# Substitutions in a nanobody against a phosphopantetheine-binding protein

The target was a phosphopantetheine-binding protein from Paenibacillus sp. FSL R7-269.

Target sequence: LSQMQSRYEGAGNETEEKLAEIWSRLLGIEQIGIHDDFFELGGHSLKAAQLVSQVRKVLGADIKVKEVFEHSTIHQLSGWISGLERKDDTGTGLSPAPYQPYYTA

Starting nanobody, numbered sequentially along the chain: QVQLQESGGGLVQPGGSLRLSCAASGSIADILRLGWYRQPPGKQREWVATISSGGTTNYADSVKGRFAISRDNAKNTVYLQMNDLKPEDTAVYYCNAQDFASKSWGQGTQVTVSS

This is the structural model for those sequences.
Amino acid sequence: LSQMQSRYEGAGNETEEKLAEIWSRLLGIEQIGIHDDFFELGGHSLKAAQLVSQVRKVLGADIKVKEVFEHSTIHQLSGWISGLERKDDTGTGLSPAPYQPYYTA
Amino acid sequence: QVQLQESGGGLVQPGGSLRLSCAASGSIADILRLGWYRQPPGKQREWVATISSGGTTNYADSVKGRFAISRDNAKNTVYLQMNDLKPEDTAVYYCNAQDFASKSWGQGTQVTVSS
């Protein structure tokens, strides 16, 4: 377990605190640092989908499983979520893009 | 599922450098998570580094600042640049690819850092 965790650094904000709580429940680990990697702590695609659901429920943020892979630490994911909120604050909503057909296979 | 083949291992002196390559049998552009792991003699396999499809990198504390992972999607190849090598870096190094449904491993390449 220690080989899979980074040097511990606790949550620095409310979003990171809530993410740490969600990760702890999903992964069964009581103390998770913000630089620990979700997939190295036992995460996988199914747990990533559960994480997405819990983030929506607890934080009100609509993220995709792909973003969990892209932002696989609490710190990185928190930064991504905060970026969505900043877009909201500038008047751009979190609503789906009107169309993104160009690269659908 | 993608097949992976590592190369670039060998014998190197402490303080030296090596670059490992991992050639994939198909496109890596949409593979969500590519990485390097290693198994030191007599120990369990341990994580070294990962790179996401969007280019985000993460490293184990033991290699930060010394190793760099990269991907070349045009060549379907993942690299691990290893600098300032130490005897404790001696291991078989494995390439790994993860997607929604699958996880693939290479056969491994031996890196030996002699002291």

All structures were computed models, and all binding outcomes were predictions rather than measurements.

## 1. T56N and F100Y

Benchmarked against the starting design, the T56N/F100Y mutant ranked higher for predicted binding and became the parent, the best design so far. In the binder's CDR2, T56 had hydrogen-bonded to target E70, while N56 bonded to the E70 backbone and H71. In CDR3, Y100 kept the backbone bond to target S45 and the packing on V65, and also reached K66 and F69. Either substitution could explain the gain.

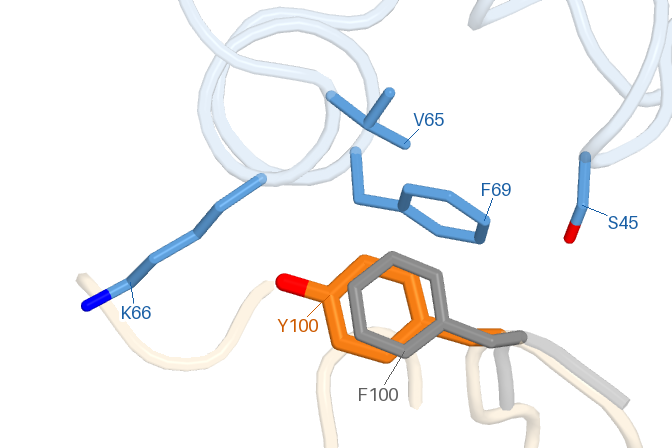
F100Y beside target S45, V65, K66 and F69, with the old side chain gray, the new one orange and target residues blue. These views use one predicted model apiece and draw its polar contacts as dashes; the text goes by what most predictions agree on, which may be fewer bonds.

## 2. L32P and R33A

Carrying L32P and R33A, the nanobody was predicted to bind far more weakly than the parent. In CDR1, L32 had rested on target F69. R33 had formed salt bridges with target D37 and E40, lain against F39 and F69, and hydrogen-bonded to S72. The mutant could not be placed reliably, perhaps because alanine removed this network or proline distorted the loop.

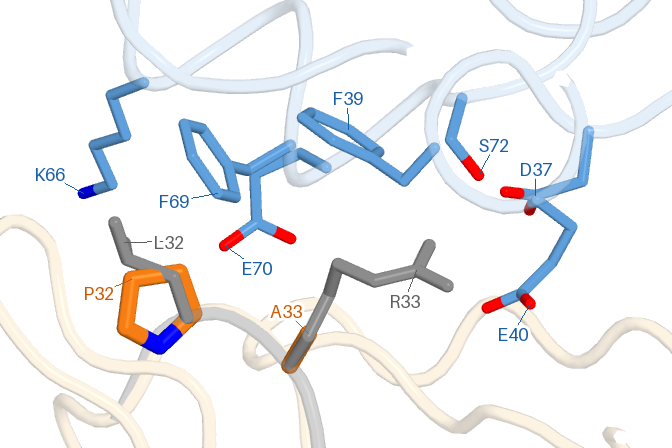
L32P and R33A laid onto the parent's pose, with target D37, F39, E40, K66, F69, E70 and S72.

## 3. N58G

With N58G, computed binding came out weaker than for the parent. N58 in CDR2 had hydrogen-bonded to target D37, S72 and Q76, whereas glycine made no lasting contact. Binder N56 gained packing against target Q76, apparently too little to compensate.

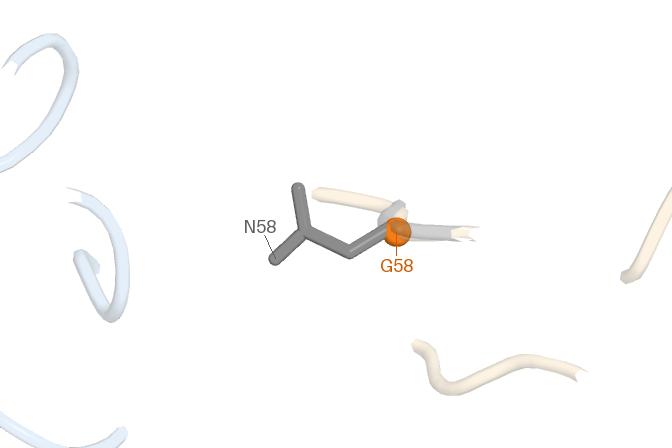
N58G with the parent laid onto the new pose and no target residue near enough to draw.

## 4. N56Y and D99S

N56Y with D99S seemed to diminish predicted affinity. Tyrosine lay against target H71 and Q76 but gave up asparagine's hydrogen bonds to the E70 backbone and H71. CDR3 position 99 only grazed target F69 before and after, so the lost bonds were the likelier cause, though neither substitution was tested alone.

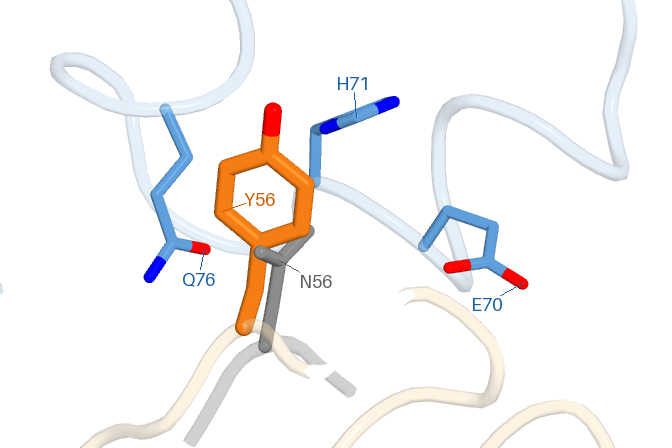
N56Y beside target E70, H71 and Q76.

## 5. R33S

Against the parent, the R33S mutant ranked far lower for predicted binding, and no dependable complex emerged. This single substitution isolated the arginine's importance. Short, neutral serine presumably could neither pair with target D37 and E40 nor cover F39 and F69.

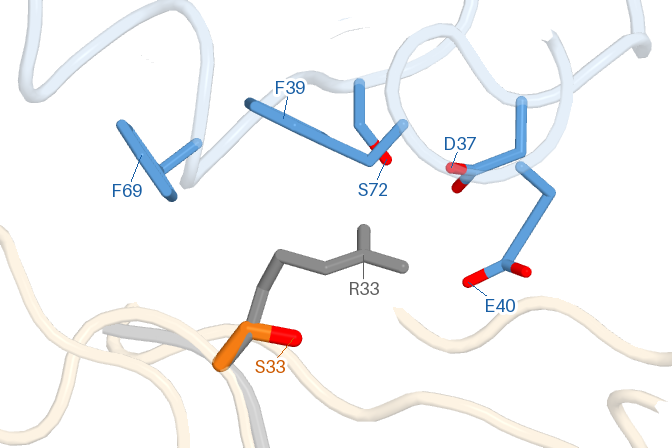
R33S laid onto the parent's pose, with target D37, F39, E40, F69 and S72.

## 6. S52R and Y100S

Carrying S52R and Y100S, the mutant was expected to be a much weaker binder than the parent, and its placement was uncertain. S52 in CDR2 had sat against target E70 and hydrogen-bonded to it, and arginine may have been too bulky there despite its complementary charge. Y100S also removed the ring that had covered target V65, K66 and F69.

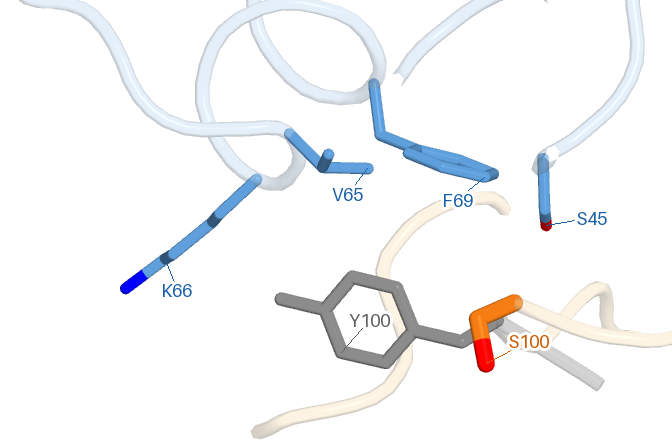
Y100S laid onto the parent's pose, with target S45, V65, K66 and F69.

## 7. R33I

With R33I, modeled binding fell far below the parent's, leaving no trustworthy pose. Isoleucine is hydrophobic, like target F39 and F69, but offers no charge for D37 or E40 and no side-chain hydrogen bond for S72. Hydrophobicity alone appeared insufficient.

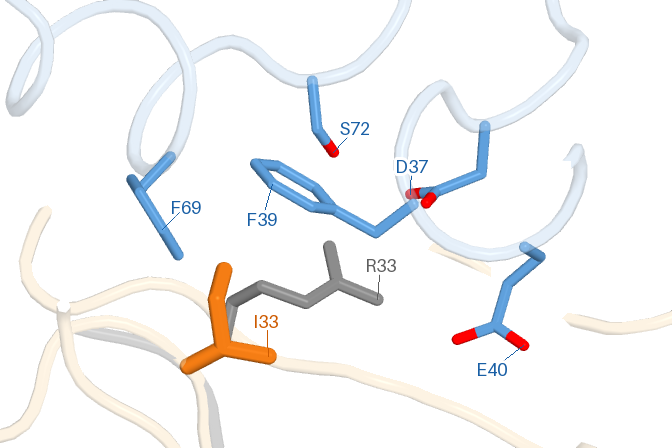
R33I laid onto the parent's pose, with target D37, F39, E40, F69 and S72.

## 8. R33Y

R33Y appeared to cut predicted affinity sharply, and the model settled on no clear arrangement. Tyrosine could in principle stack on the target's phenylalanines and donate a hydrogen bond. The result suggested that this acidic patch also needed arginine's charge or flexible reach.

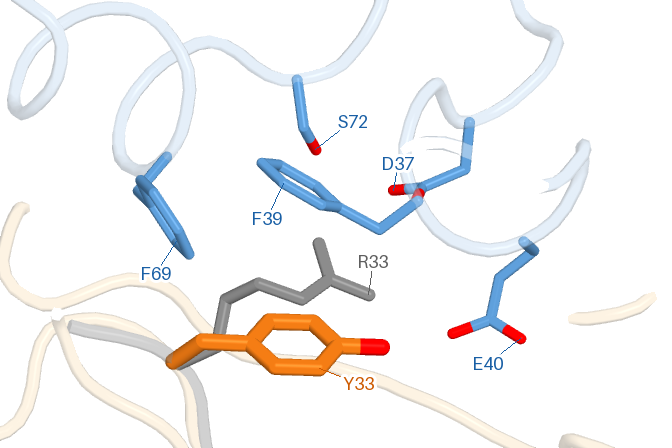
R33Y laid onto the parent's pose, with target D37, F39, E40, F69 and S72.

## 9. Y59G and A101D

Compared with the parent, the Y59G/A101D mutant ranked higher for predicted binding, and both substitutions were carried forward. Neither old residue had engaged the target consistently. Now G59 in CDR2 made a backbone hydrogen bond to target Y103, while D101 in CDR3 nestled against target S45, bonding to its side chain and backbone.

The pose also shifted. Binder L32 gained packing on target K66, and binder N56 and the T57 backbone engaged target Q76. Binder N58 lost its bonds to target D37, S72 and Q76, a loss the new contacts apparently outweighed. The credit could not be divided between the substitutions.

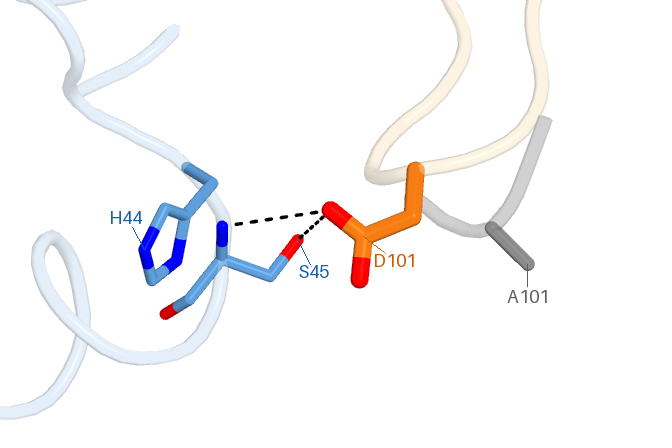
A101D beside target H44 and S45, with the former parent laid onto the new pose.

## 10. R33K and S52F

Carrying R33K and S52F, the nanobody was predicted to bind far more weakly than its new parent and had no reliable pose. Lysine kept the positive charge but lacked the flat guanidinium group that may have suited target D37, E40 and S72. Phenylalanine removed serine's hydrogen bonds to target E70 and may have crowded it. Either change could have been responsible.

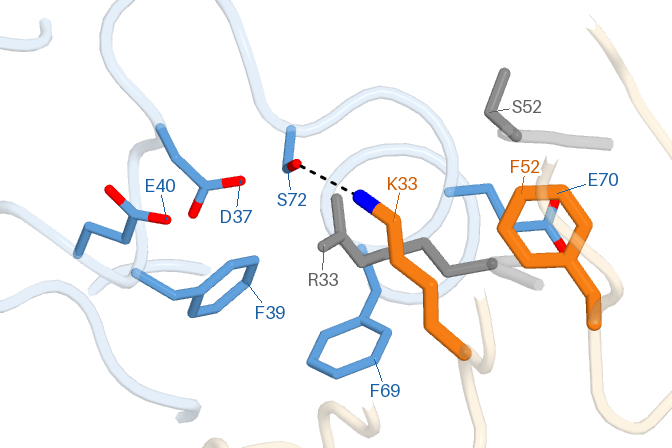
R33K and S52F with target D37, F39, E40, F69, E70 and S72.

## 11. S52A

With S52A, computed binding came out stronger, and this mutant became the parent. Alanine still packed against target E70 but lost serine's hydrogen bonds to it. The pose moved, and binder R33 lost its salt bridge to target E40. These contacts did not explain the gain, but the result suggested that small size mattered more here than a hydroxyl.

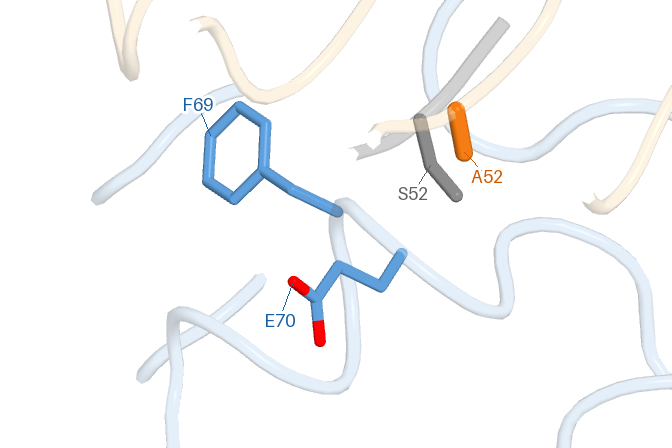
S52A beside target F69 and E70.

## 12. G54K and Y100G

G54K with Y100G seemed to reduce predicted affinity greatly, and the complex could not be modeled with confidence. G54 in CDR2 had only brushed target E70, whereas Y100 had covered target V65, K66 and F69. Losing the ring was a plausible cause, though replacing glycine might also have strained CDR2.

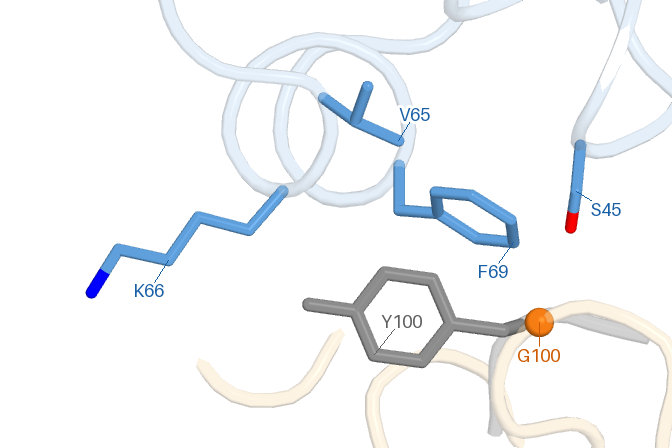
Y100G with target S45, V65, K66 and F69.

## 13. N56S and T57V

Benchmarked against the parent, the N56S/T57V mutant ranked lower for predicted binding. In a shifted pose, V57 kept the backbone bond to target Q76. S56 still touched Q76 but lacked the hydrogen bonds to the target's E70 backbone and H71. Serine was possibly too short, although a cost from valine could not be excluded.

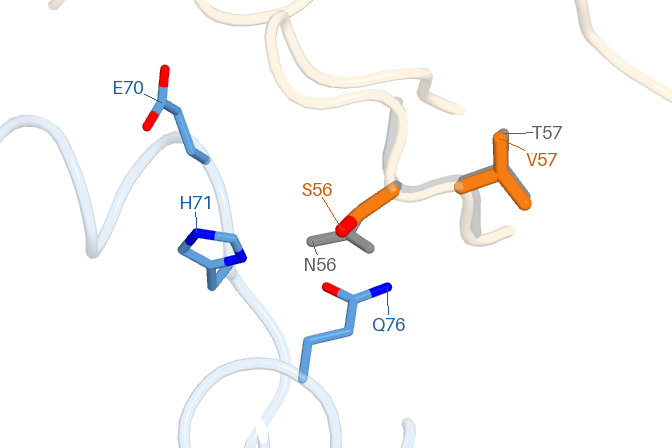
N56S and T57V beside target E70, H71 and Q76.

## 14. T57N and N58D

Carrying T57N and N58D, the mutant was expected to bind much more weakly than the parent. Position 57 lost its backbone bond to target Q76. N58 had bonded to the backbone of target H35, whereas D58 put a negative charge near target D37, probably repelling it. As the pose changed, binder R33 gained a bond to the target's F69 backbone, but binder D101 lost its packing on target S45 and its bond to that residue's backbone.

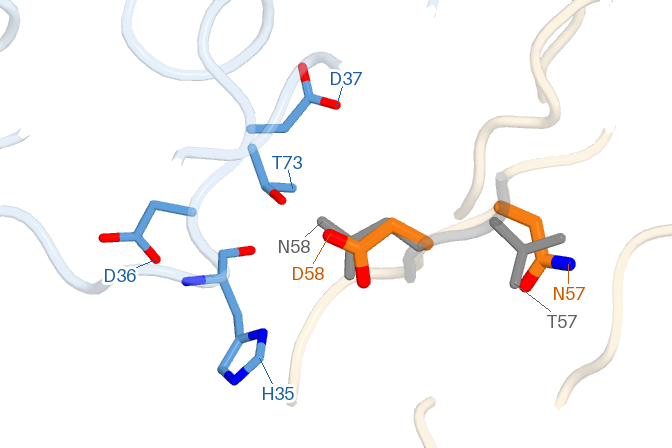
T57N and N58D beside target H35, D36, D37 and T73.

## 15. R33Y and N58D

With R33Y and N58D, predicted binding came out far weaker than for the parent, with no credible placement. The mutant gave up the arginine that paired with target D37 and the asparagine that bonded to the H35 backbone. R33Y alone had been very costly in an earlier parent, so the aspartate's share was unknown.

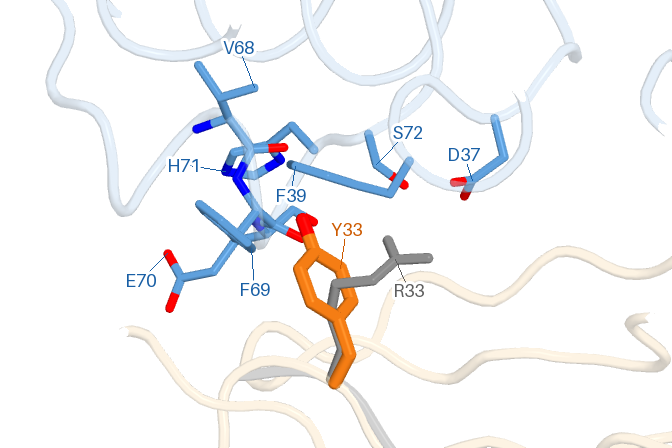
R33Y laid onto the parent's pose, with target D37, F39, V68, F69, E70, H71 and S72.

## 16. S53R and D101F

S53R with D101F seemed to lower modeled affinity. S53 in CDR2 had hydrogen-bonded to target E70, while R53 sat near the similarly charged target K66. F101 merely skimmed target S45, without aspartate's hydrogen bonds. In the altered pose, binder L32 lost contact with K66. Binder R33 regained its salt bridge to target E40 and Y100 its backbone bond to S45, apparently without offsetting the losses.

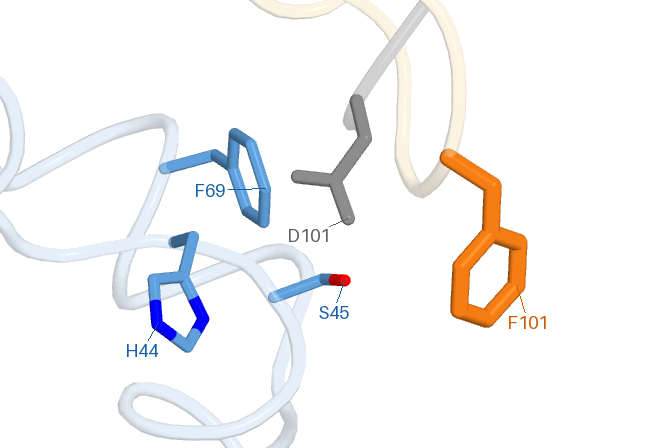
D101F beside target H44, S45 and F69.

## 17. Y100L and S102T

Set against the parent, the Y100L/S102T mutant ranked lower for predicted binding. Leucine kept contact with target F69 but not V65 or K66, and binder position 102 made no stable contact in either form. A shift in pose restored binder R33's salt bridge to target E40 but cost binder D101 part of its hold on target S45. Leucine's smaller footprint was the likelier explanation.

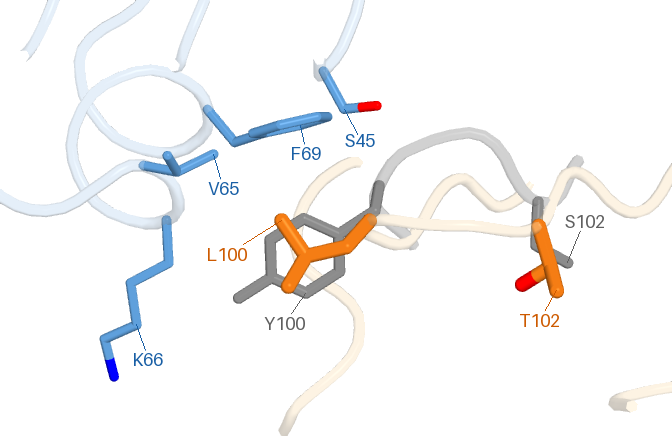
Y100L and S102T beside target S45, V65, K66 and F69.

## The final design and what the target favored

The best design was mutant 11, which carried S52A, T56N, Y59G, F100Y and A101D. It was predicted to bind far better than the starting nanobody, with a confidently modeled interface.

Final sequence: QVQLQESGGGLVQPGGSLRLSCAASGSIADILRLGWYRQPPGKQREWVATIASGGNTNGADSVKGRFAISRDNAKNTVYLQMNDLKPEDTAVYYCNAQDYDSKSWGQGTQVTVSS

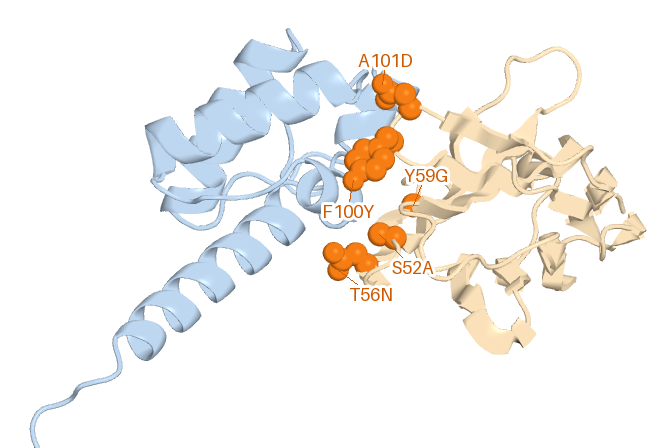
The final complex, with the target pale blue, the binder pale orange and side chains that differ from the start as orange spheres.

The predictions most clearly favored arginine at binder position 33, pairing with target D37, bonding to S72 and lying across F39 and F69. They also favored designs with tyrosine at 100 over target V65, K66 and F69, and a hydrogen-bond acceptor such as aspartate at 101 for target S45.

In CDR2, the preferred designs had a small alanine at 52 and serine at 53 against target E70, asparagine at 56 for the E70 backbone and H71, and neutral asparagine at 58. Glycine at 59 was tested only together with D101. Binder L32 added packing on target K66 and F69. Framework Y37 and W47 met target E40, and D61 met target S6 and R7, but these framework positions were never varied.

The predictions argued against replacing R33, removing the ring at 100 or giving up the asparagines at 56 and 58. On the less direct evidence of paired substitutions, they also disfavored bulk at 52, negative charge near target D37 and positive charge near target K66.